How can a small helical protein cover a surface where aromatic rings lie among charged and polar side chains? It has to bury the greasy parts without leaving the polar ones cut off from both water and partners. That is the problem posed by this site on a GyrI-like domain-containing protein from Bacillaceae.

The target sequence is MQAKIVEKEALTAVGYCWKGTFEQAGAGEIRSLMSQFREKMNEIPYLTSKESILGLSFDVSKEGFTYYICREVHKVDELPNGMKAVSIPSLTYATYKHSVDQDIEESYSTIYKWMKEKGYAEDDKQKLTHFEIYPMKYDPMRDRPELTINIPIVTKGIKND

The starting design, an 83-residue minibinder, is MESYLERLMRKIRKIIERNADEEDAEEAQEYADALEESVKNLGIDDEKFQILVENIVDVDSIKDVEELLAMMLKVLFIILLHR

Backbone model:
């Protein structure tokens, strides 16, 4: 699988928001949140797509990070209990499709190496650090990770592929 | 034999020593110690860790402490998000 550049339009999504430490993530809190979301995500109205789930990571720092497990919507009204809305502006991403037969760390190594070789820099003006797309069939409690990695990049002087 | 983590942390501590005033250096060294402990507790294979770090950042070209710590946070994030 080859890395590439993809421009994505602004979007709004609804789901669970988690904020915690790296230790909490390493103990499985993200995987547990994903499992809880899968039980309740059918309560979300106005879905733009029925085929994918979004994992959005924000504000990575020494204290940890913020993570949304969510579905894209075209309208926000009343939110299902415990859920929040999040909006992302139009951005350009370096994109890489991770395969279940690879280690996730290997896939991230590949996309970052590709970015370095091509001269793409991460867009550090955005609070969003990583944008992952999961297929609906992915069950984090049973499966190895299956996802598409998207990393926001600086667009100055970049050609779209 | 010295692990890649040990070599990396020695380099990080030298960068802190060269580039921070005394007060900032003490704080940065305490954070570097916590970071090293966190990575040790991950149990990641040393060769796999080396490949990840080297593909994300050219460690030898980093000249300031903030950039180096941001790189290490990114590495931790990648390892831990899907644990």
């Amino acid at each position: 699988m080859q890395a590439k550049i993809v421009e994505k339009e602004a979007l709004t999504a609804v789901g669970y928001c988690w904020k915690g430490t790296f230790e909490q993530a390493g103990a499985g809190e993200i995987r547990s949140l994903m499992s809880q979301f899968r039980e309740k995500m059918n309560e979300i109205p106005y879905l733009t797509s029925k085929e994918s789930i979004l994992g959005l990571s924000f504000d990575v720092s020494k204290e940890g990070f913020t993570y949304y497990i969510c579905r894209e919507v075209h309208k926000v009204d009343e939110l299902p209990n415990g859920m929040k809305a999040v909006s992302i502006p139009s951005l350009t991403y370096a994109t890489y499709k991770h395969s279940v037969d690879q280690d996730i760390e290997e896939s991230y190594s590949t996309i970052y190496k590709w970015m370095k070789e091509k001269g793409y820099a991460e867009d550090d003006k955005q609070k969003l650090t990583h944008f992952e797309i999961y297929p609906m069939k992915y069950d984090p409690m049973r499966d190895r990770p299956e996802l598409t990695i998207n990393i926001p990049i600086v667009t100055k002087g970049i050609k779209n592929d | 034999m010295e692990s890649y983590l040990e070599r990396l942390m020695r380099k990080i501590r030298k960068i802190i020593e060269r580039n921070a005033d005394e007060e900032d250096a003490e704080e940065a060294q305490e954070y570097a110690d916590a970071l090293e402990e966190s990575v040790k507790n991950l149990g990641i294979d040393d060769e796999k860790f080396q490949i990840l770090v080297e593909n994300i950042v050219d460690v030898d070209s980093i000249k300031d402490v903030e950039e180096l710590l941001a790189m290490m946070l990114k590495v931790l994030f990648i390892i831990l998000l899907h644990r």

All structures and binding effects here are model predictions, not experimental findings. Each mutant is made from the best design so far and compared with it. Target residues are identified as such, and all others belong to the binder.

Problem: Assess whether the N55L mutant is likely to gain or lose affinity for the target.

Solution: It is likely to lose affinity. On helix 3, leucine rests against target S109 and K113 as asparagine does, but the backbone hydrogen bonds from positions 55 and 54 to target K116 disappear. Losing these polar links may explain the decline.

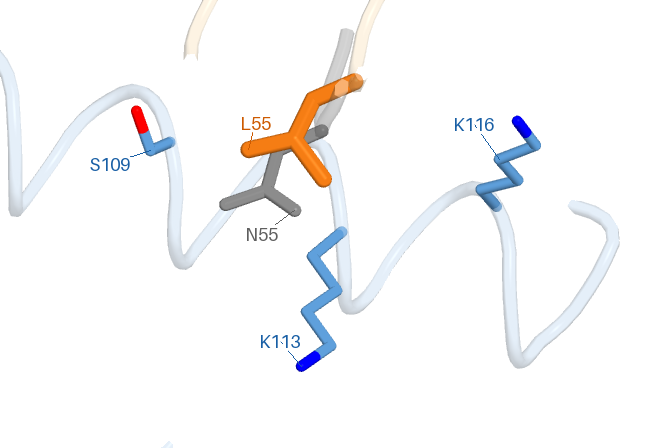
N55L beside target S109, K113 and K116, with the old side chain gray, the new one orange and target residues blue. Each close-up shows one of several predicted models, with close polar atoms joined by dashes; some don't hold up in repeat predictions, and the text doesn't count them.

Problem: If we introduce E54F/N55K/K74S/F77E, should we expect the binder to improve?

Solution: No, expect no meaningful change. Positions 54 and 55 give up their bonds to target K116, and position 74 its salt bridge to target E122. On helix 4, however, E77 keeps much of the phenylalanine's packing and hydrogen-bonds to target S57 and H130, which may compensate.

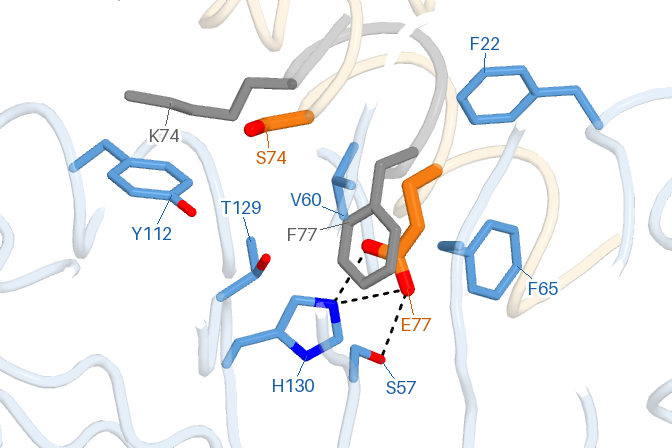
F77E and K74S among target S57, V60, F65, Y112, T129 and H130.

Problem: Is L73W likely to strengthen binding?

Solution: No, it is predicted to be neutral. Leucine and tryptophan at this helix 4 position both lie against target F22, S61 and K62, so the extra bulk finds no new partner.

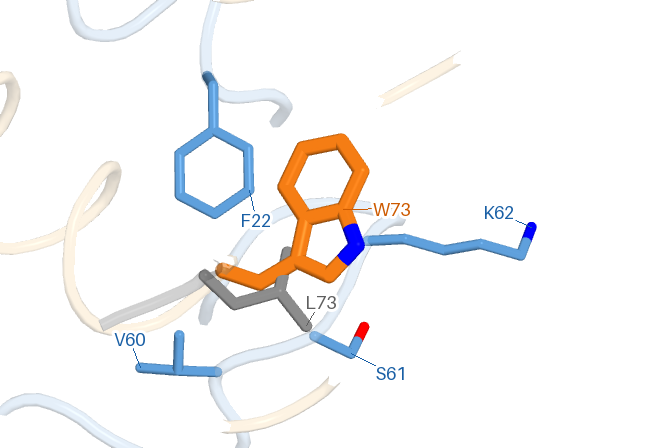
L73W with target F22, V60, S61 and K62.

Problem: Is predicted binding better after E47K/I51E/I56L/F77P, or not?

Solution: Not better; it is predicted to be worse. Positions 47 and 51 make little or no contact, and L56 adds a backbone bond to target K116. P77 gains target F22 but loses target S57 and H130. Proline also disrupts helical hydrogen bonding, making it a plausible cause, though its effect is not isolated.

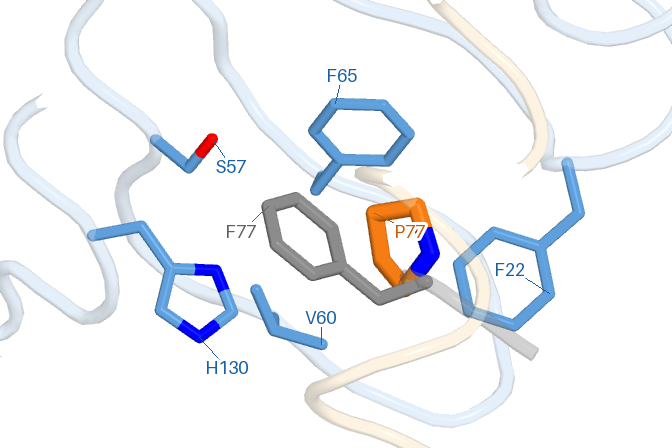
F77P with target F22, S57, V60, F65 and H130.

Problem: Assess whether S38N is likely to gain or lose affinity.

Solution: It is likely to gain affinity, and N38 is carried forward. Neither side chain at this helix 2 position steadily touches the target. Elsewhere, L52 meets target E105, and L52 and N55 form hydrogen bonds with target S109, suggesting an indirect benefit through the seating of helix 3.

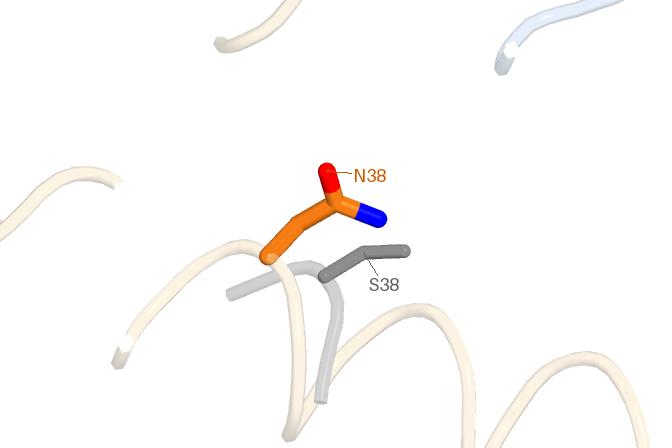
S38N, with the old binder laid onto the new pose and no target residue close enough to draw.

Problem: If we introduce L73A, should we expect an improvement?

Solution: No, expect essentially the same binding. Alanine loses target K62 but still reaches target F22 and S61, so the rest of the leucine seems dispensable in this design. L73 stays.

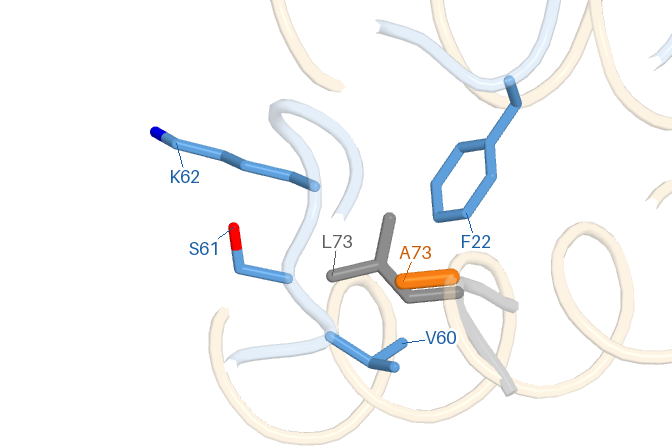
L73A beside target F22, V60, S61 and K62.

Problem: Is K48Q likely to strengthen binding?

Solution: No, it is expected to weaken it. K48 on helix 3 forms a salt bridge with target D103, whereas neutral glutamine only grazes target E106. This acidic patch appears to favor a positive partner.

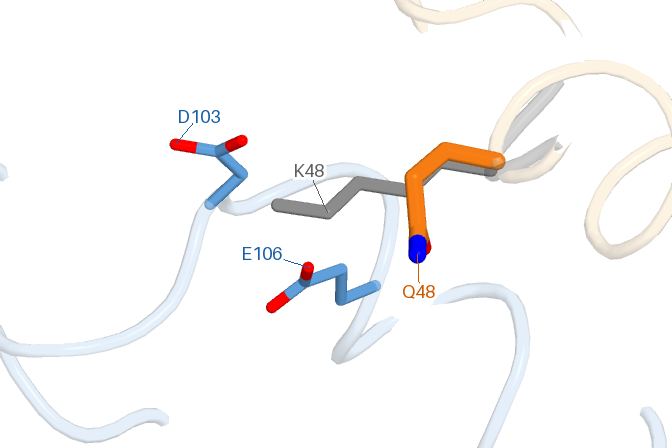
K48Q with target D103 and E106.

Problem: Is modelled binding better after I51K, or not?

Solution: Not better; the prediction is about the same. Isoleucine on helix 3 only brushes target S109. K51 makes a backbone hydrogen bond to that serine while L52 loses its own, which looks like an even trade.

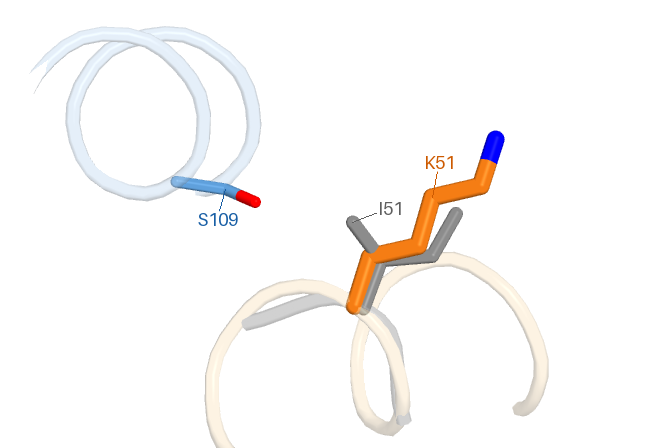
I51K next to target S109.

Problem: Assess whether E27D/L73F/F77M/L80E is likely to gain or lose affinity.

Solution: A gain is predicted, and all four substitutions join N38 in the best design so far. The shorter D27 loses a salt bridge to target K62, while F73 and E80 keep their predecessors' partners. Flexible M77 trades target F22 for target T129, still touching target S57, V60, F65 and H130. Helix 2 also engages, with A34 against target K62 and L42 against target F22 and E23. This broader packing may outweigh the lost salt bridge and hydrogen bonds to target S109 and K62, but no single substitution can take the credit.

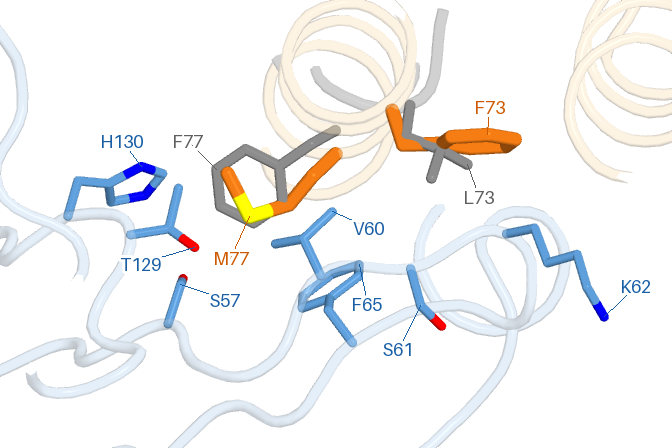
F77M and L73F among target S57, V60, S61, K62, F65, T129 and H130.

Problem: If we introduce R18K, should we expect the binder to improve?

Solution: No, expect a decline. This helix 1 position keeps its charge and has no steady target contact either way. L42 leaves target F22 and E23 as M77 gains target F22, but the contacts do not explain how the substitution causes this.

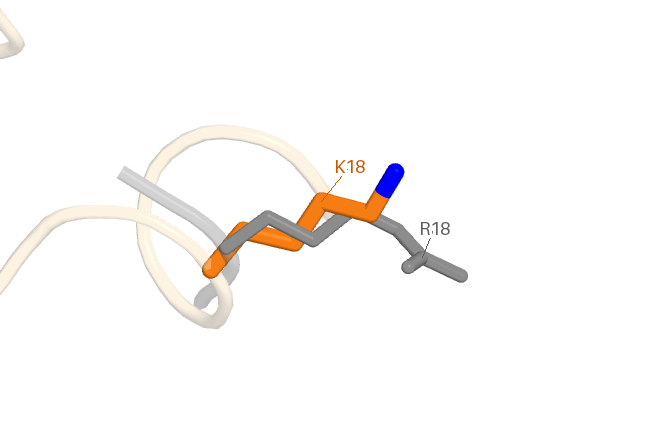
R18K, with no target residue near enough to draw.

Problem: Is N55R/I56Q/F73K/E80V likely to strengthen binding?

Solution: No, weaker binding is predicted. R55 gains a salt bridge to target E106, and V80 extends its packing to target A25 and F65. However, positions 55 and 56 lose their backbone bonds to target K116, K73 exchanges target F22, S61 and K62 for target V60, and L42 disengages. These losses seem to dominate.

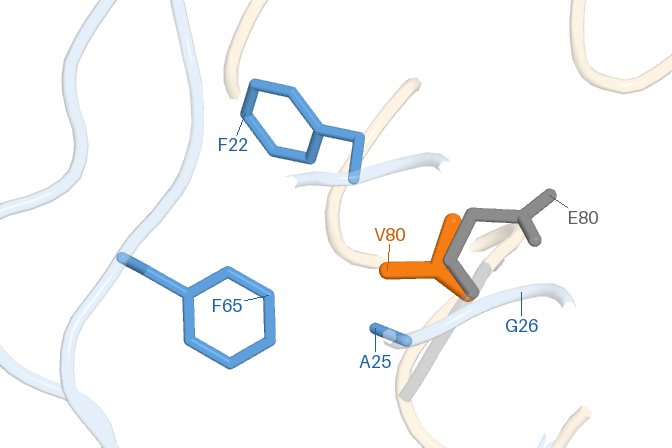
E80V with target F22, A25, G26 and F65.

Problem: Is predicted binding better after M71F, or not?

Solution: Not better; it is modelled as roughly unchanged. Methionine on helix 4 skims target Y112 and E122, while phenylalanine settles against the tyrosine. Contacts shift elsewhere too, with H82 losing packing against target Y108 and E132, which may offset the gain.

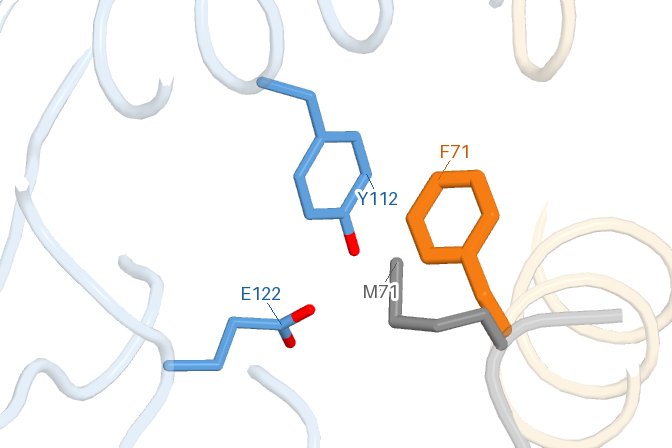
M71F near target Y112 and E122.

Problem: Assess whether A34P/M71I/K74E/M77L is likely to gain or lose affinity.

Solution: A loss is predicted. E74 hydrogen-bonds to target Y112 and H130, but replaces the salt bridge to target E122 with a close pair of negative charges. L77 loses target V60, I71 makes no steady contact, and P34 still touches target K62 but may strain helix 2. Repulsion is one of several possible causes.

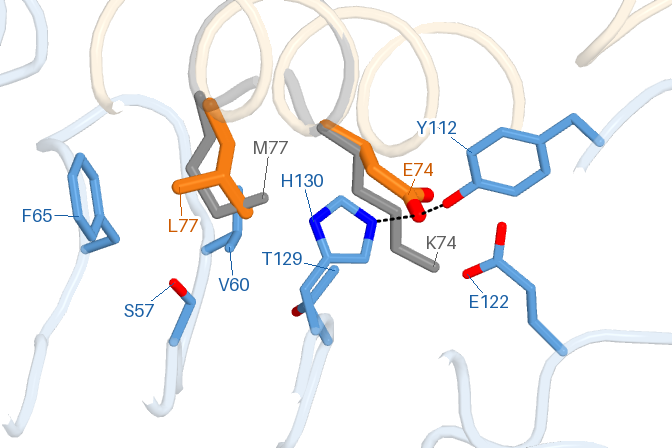
M77L and K74E among target V60, F65, Y112, E122, T129 and H130.

Problem: If we introduce F73A, should we expect an improvement?

Solution: No, expect weaker binding. Alanine again loses target K62, but now A34 and L42 also lose their packing. Since L73A is neutral in the earlier design, the cost seems to depend on context: phenylalanine may support helix 2 contacts that the earlier design lacks.

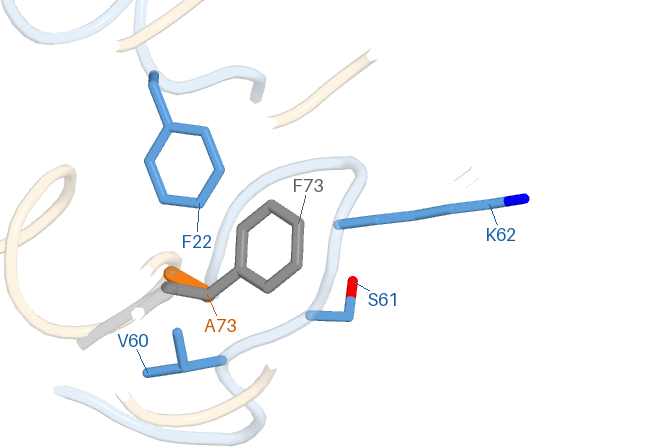
F73A with target F22, V60, S61 and K62.

Problem: Is V57E likely to strengthen binding?

Solution: No, the predicted effect is neutral. This loop valine only grazes target K116, and glutamate has no steady partner, so its charge can presumably stay in water. Nearby helix 3 contacts shuffle without evident benefit.

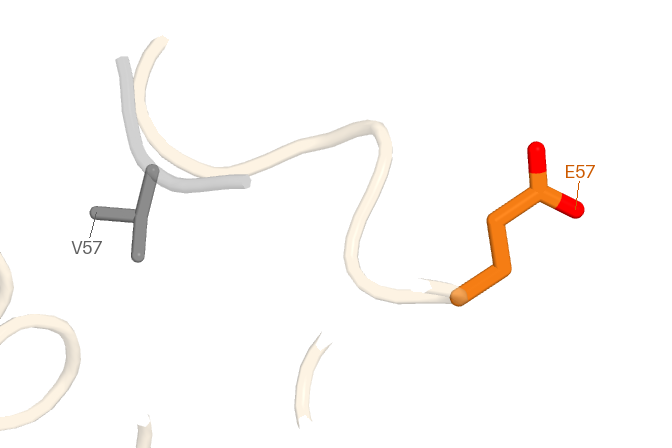
V57E, with the old binder laid onto the new pose and no target residue close enough to show.

Problem: Is predicted binding better after K48E/L52E/K74I/E80D, or not?

Solution: Not better; it is predicted to be far worse. The mutant cannot be placed reliably on the target, so its contacts are unknown. Judging from the earlier pose, E48 and E52 would put acids near target E105, and I74 could not keep the salt bridge to target E122. D80 shortens a side chain that lies against target F22 and G26.

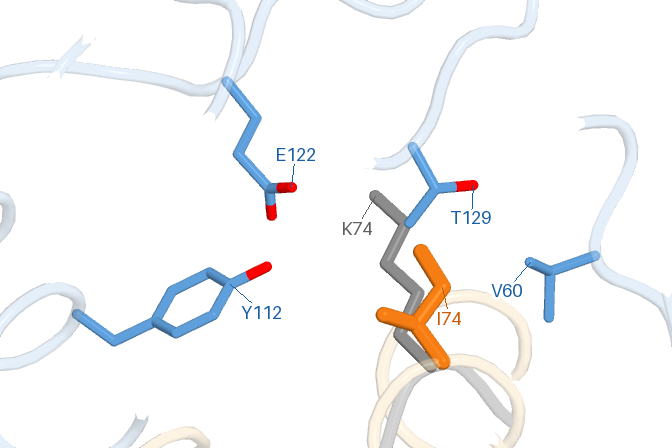
K74I, with the mutant laid onto the earlier design's pose, near target V60, Y112, E122 and T129.

Problem: Assess whether L42Q/K48D/L76M/E80D is likely to gain or lose affinity.

Solution: A large loss is predicted. Where K48 brushes target E105, D48 sits close to the like charges of target D103 and E106. Polar Q42 loses the leucine's hold on target F22 and E23. M76 and D80 retain their partners, so repulsion and lost helix 2 packing are the likelier causes.

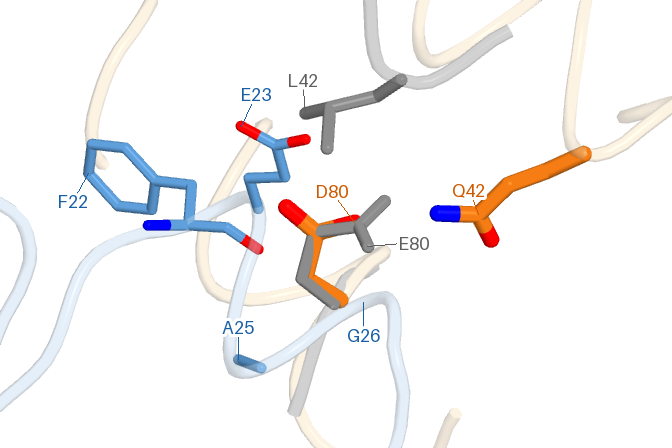
E80D and L42Q with target F22, E23, A25 and G26.

The best design overall carries E27D/S38N/L73F/F77M/L80E. It has a confidently modelled interface and is predicted to bind far better than the start. Its sequence is MESYLERLMRKIRKIIERNADEEDAEDAQEYADALEENVKNLGIDDEKFQILVENIVDVDSIKDVEELLAMMFKVLMIIELHR

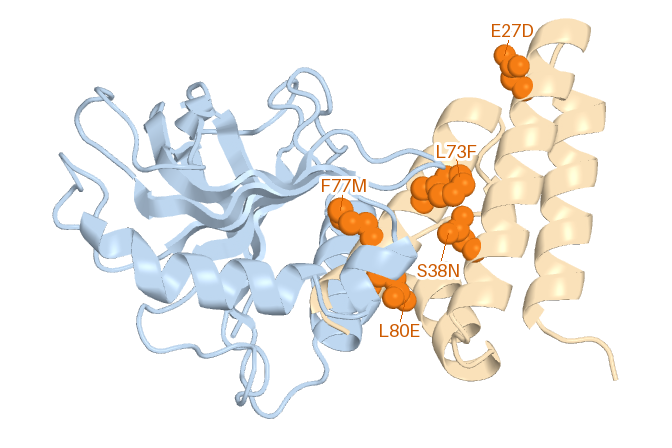
The final complex, with the target pale blue, the binder pale orange and side chains that differ from the start as orange spheres.

What does this target want, then? The predictions favor an interface carried by helix 4. Hydrophobic F73 and L76 cover target F22, M77 fits beside target V60, F65 and H130, I78 meets target Y108, and L81 lies against target I30, F65 and Y67. Polar links accompany this packing, from K74 to target E122, H82 to target E132, and R83 to target R31 through a backbone bond. Positions 78 and 81 to 83 are never varied, so their roles rest on the modelled structure alone.

On the flanks, the predictions favor leucine at 42, a positive charge at 48, and N55 and I56 with their backbone bonds to target K116. They also prefer N38 and R18, although neither steadily touches the target. Larger aromatics, as in L73W and M71F, bring no clear gain. Avoid leucine at 55, removing the charge at 48, and trimming F73 to alanine once helix 2 is engaged. With less certainty, because the evidence comes from combined substitutions, the predictions also disfavor prolines in interface helices and acids facing target D103, E105, E106 or E122.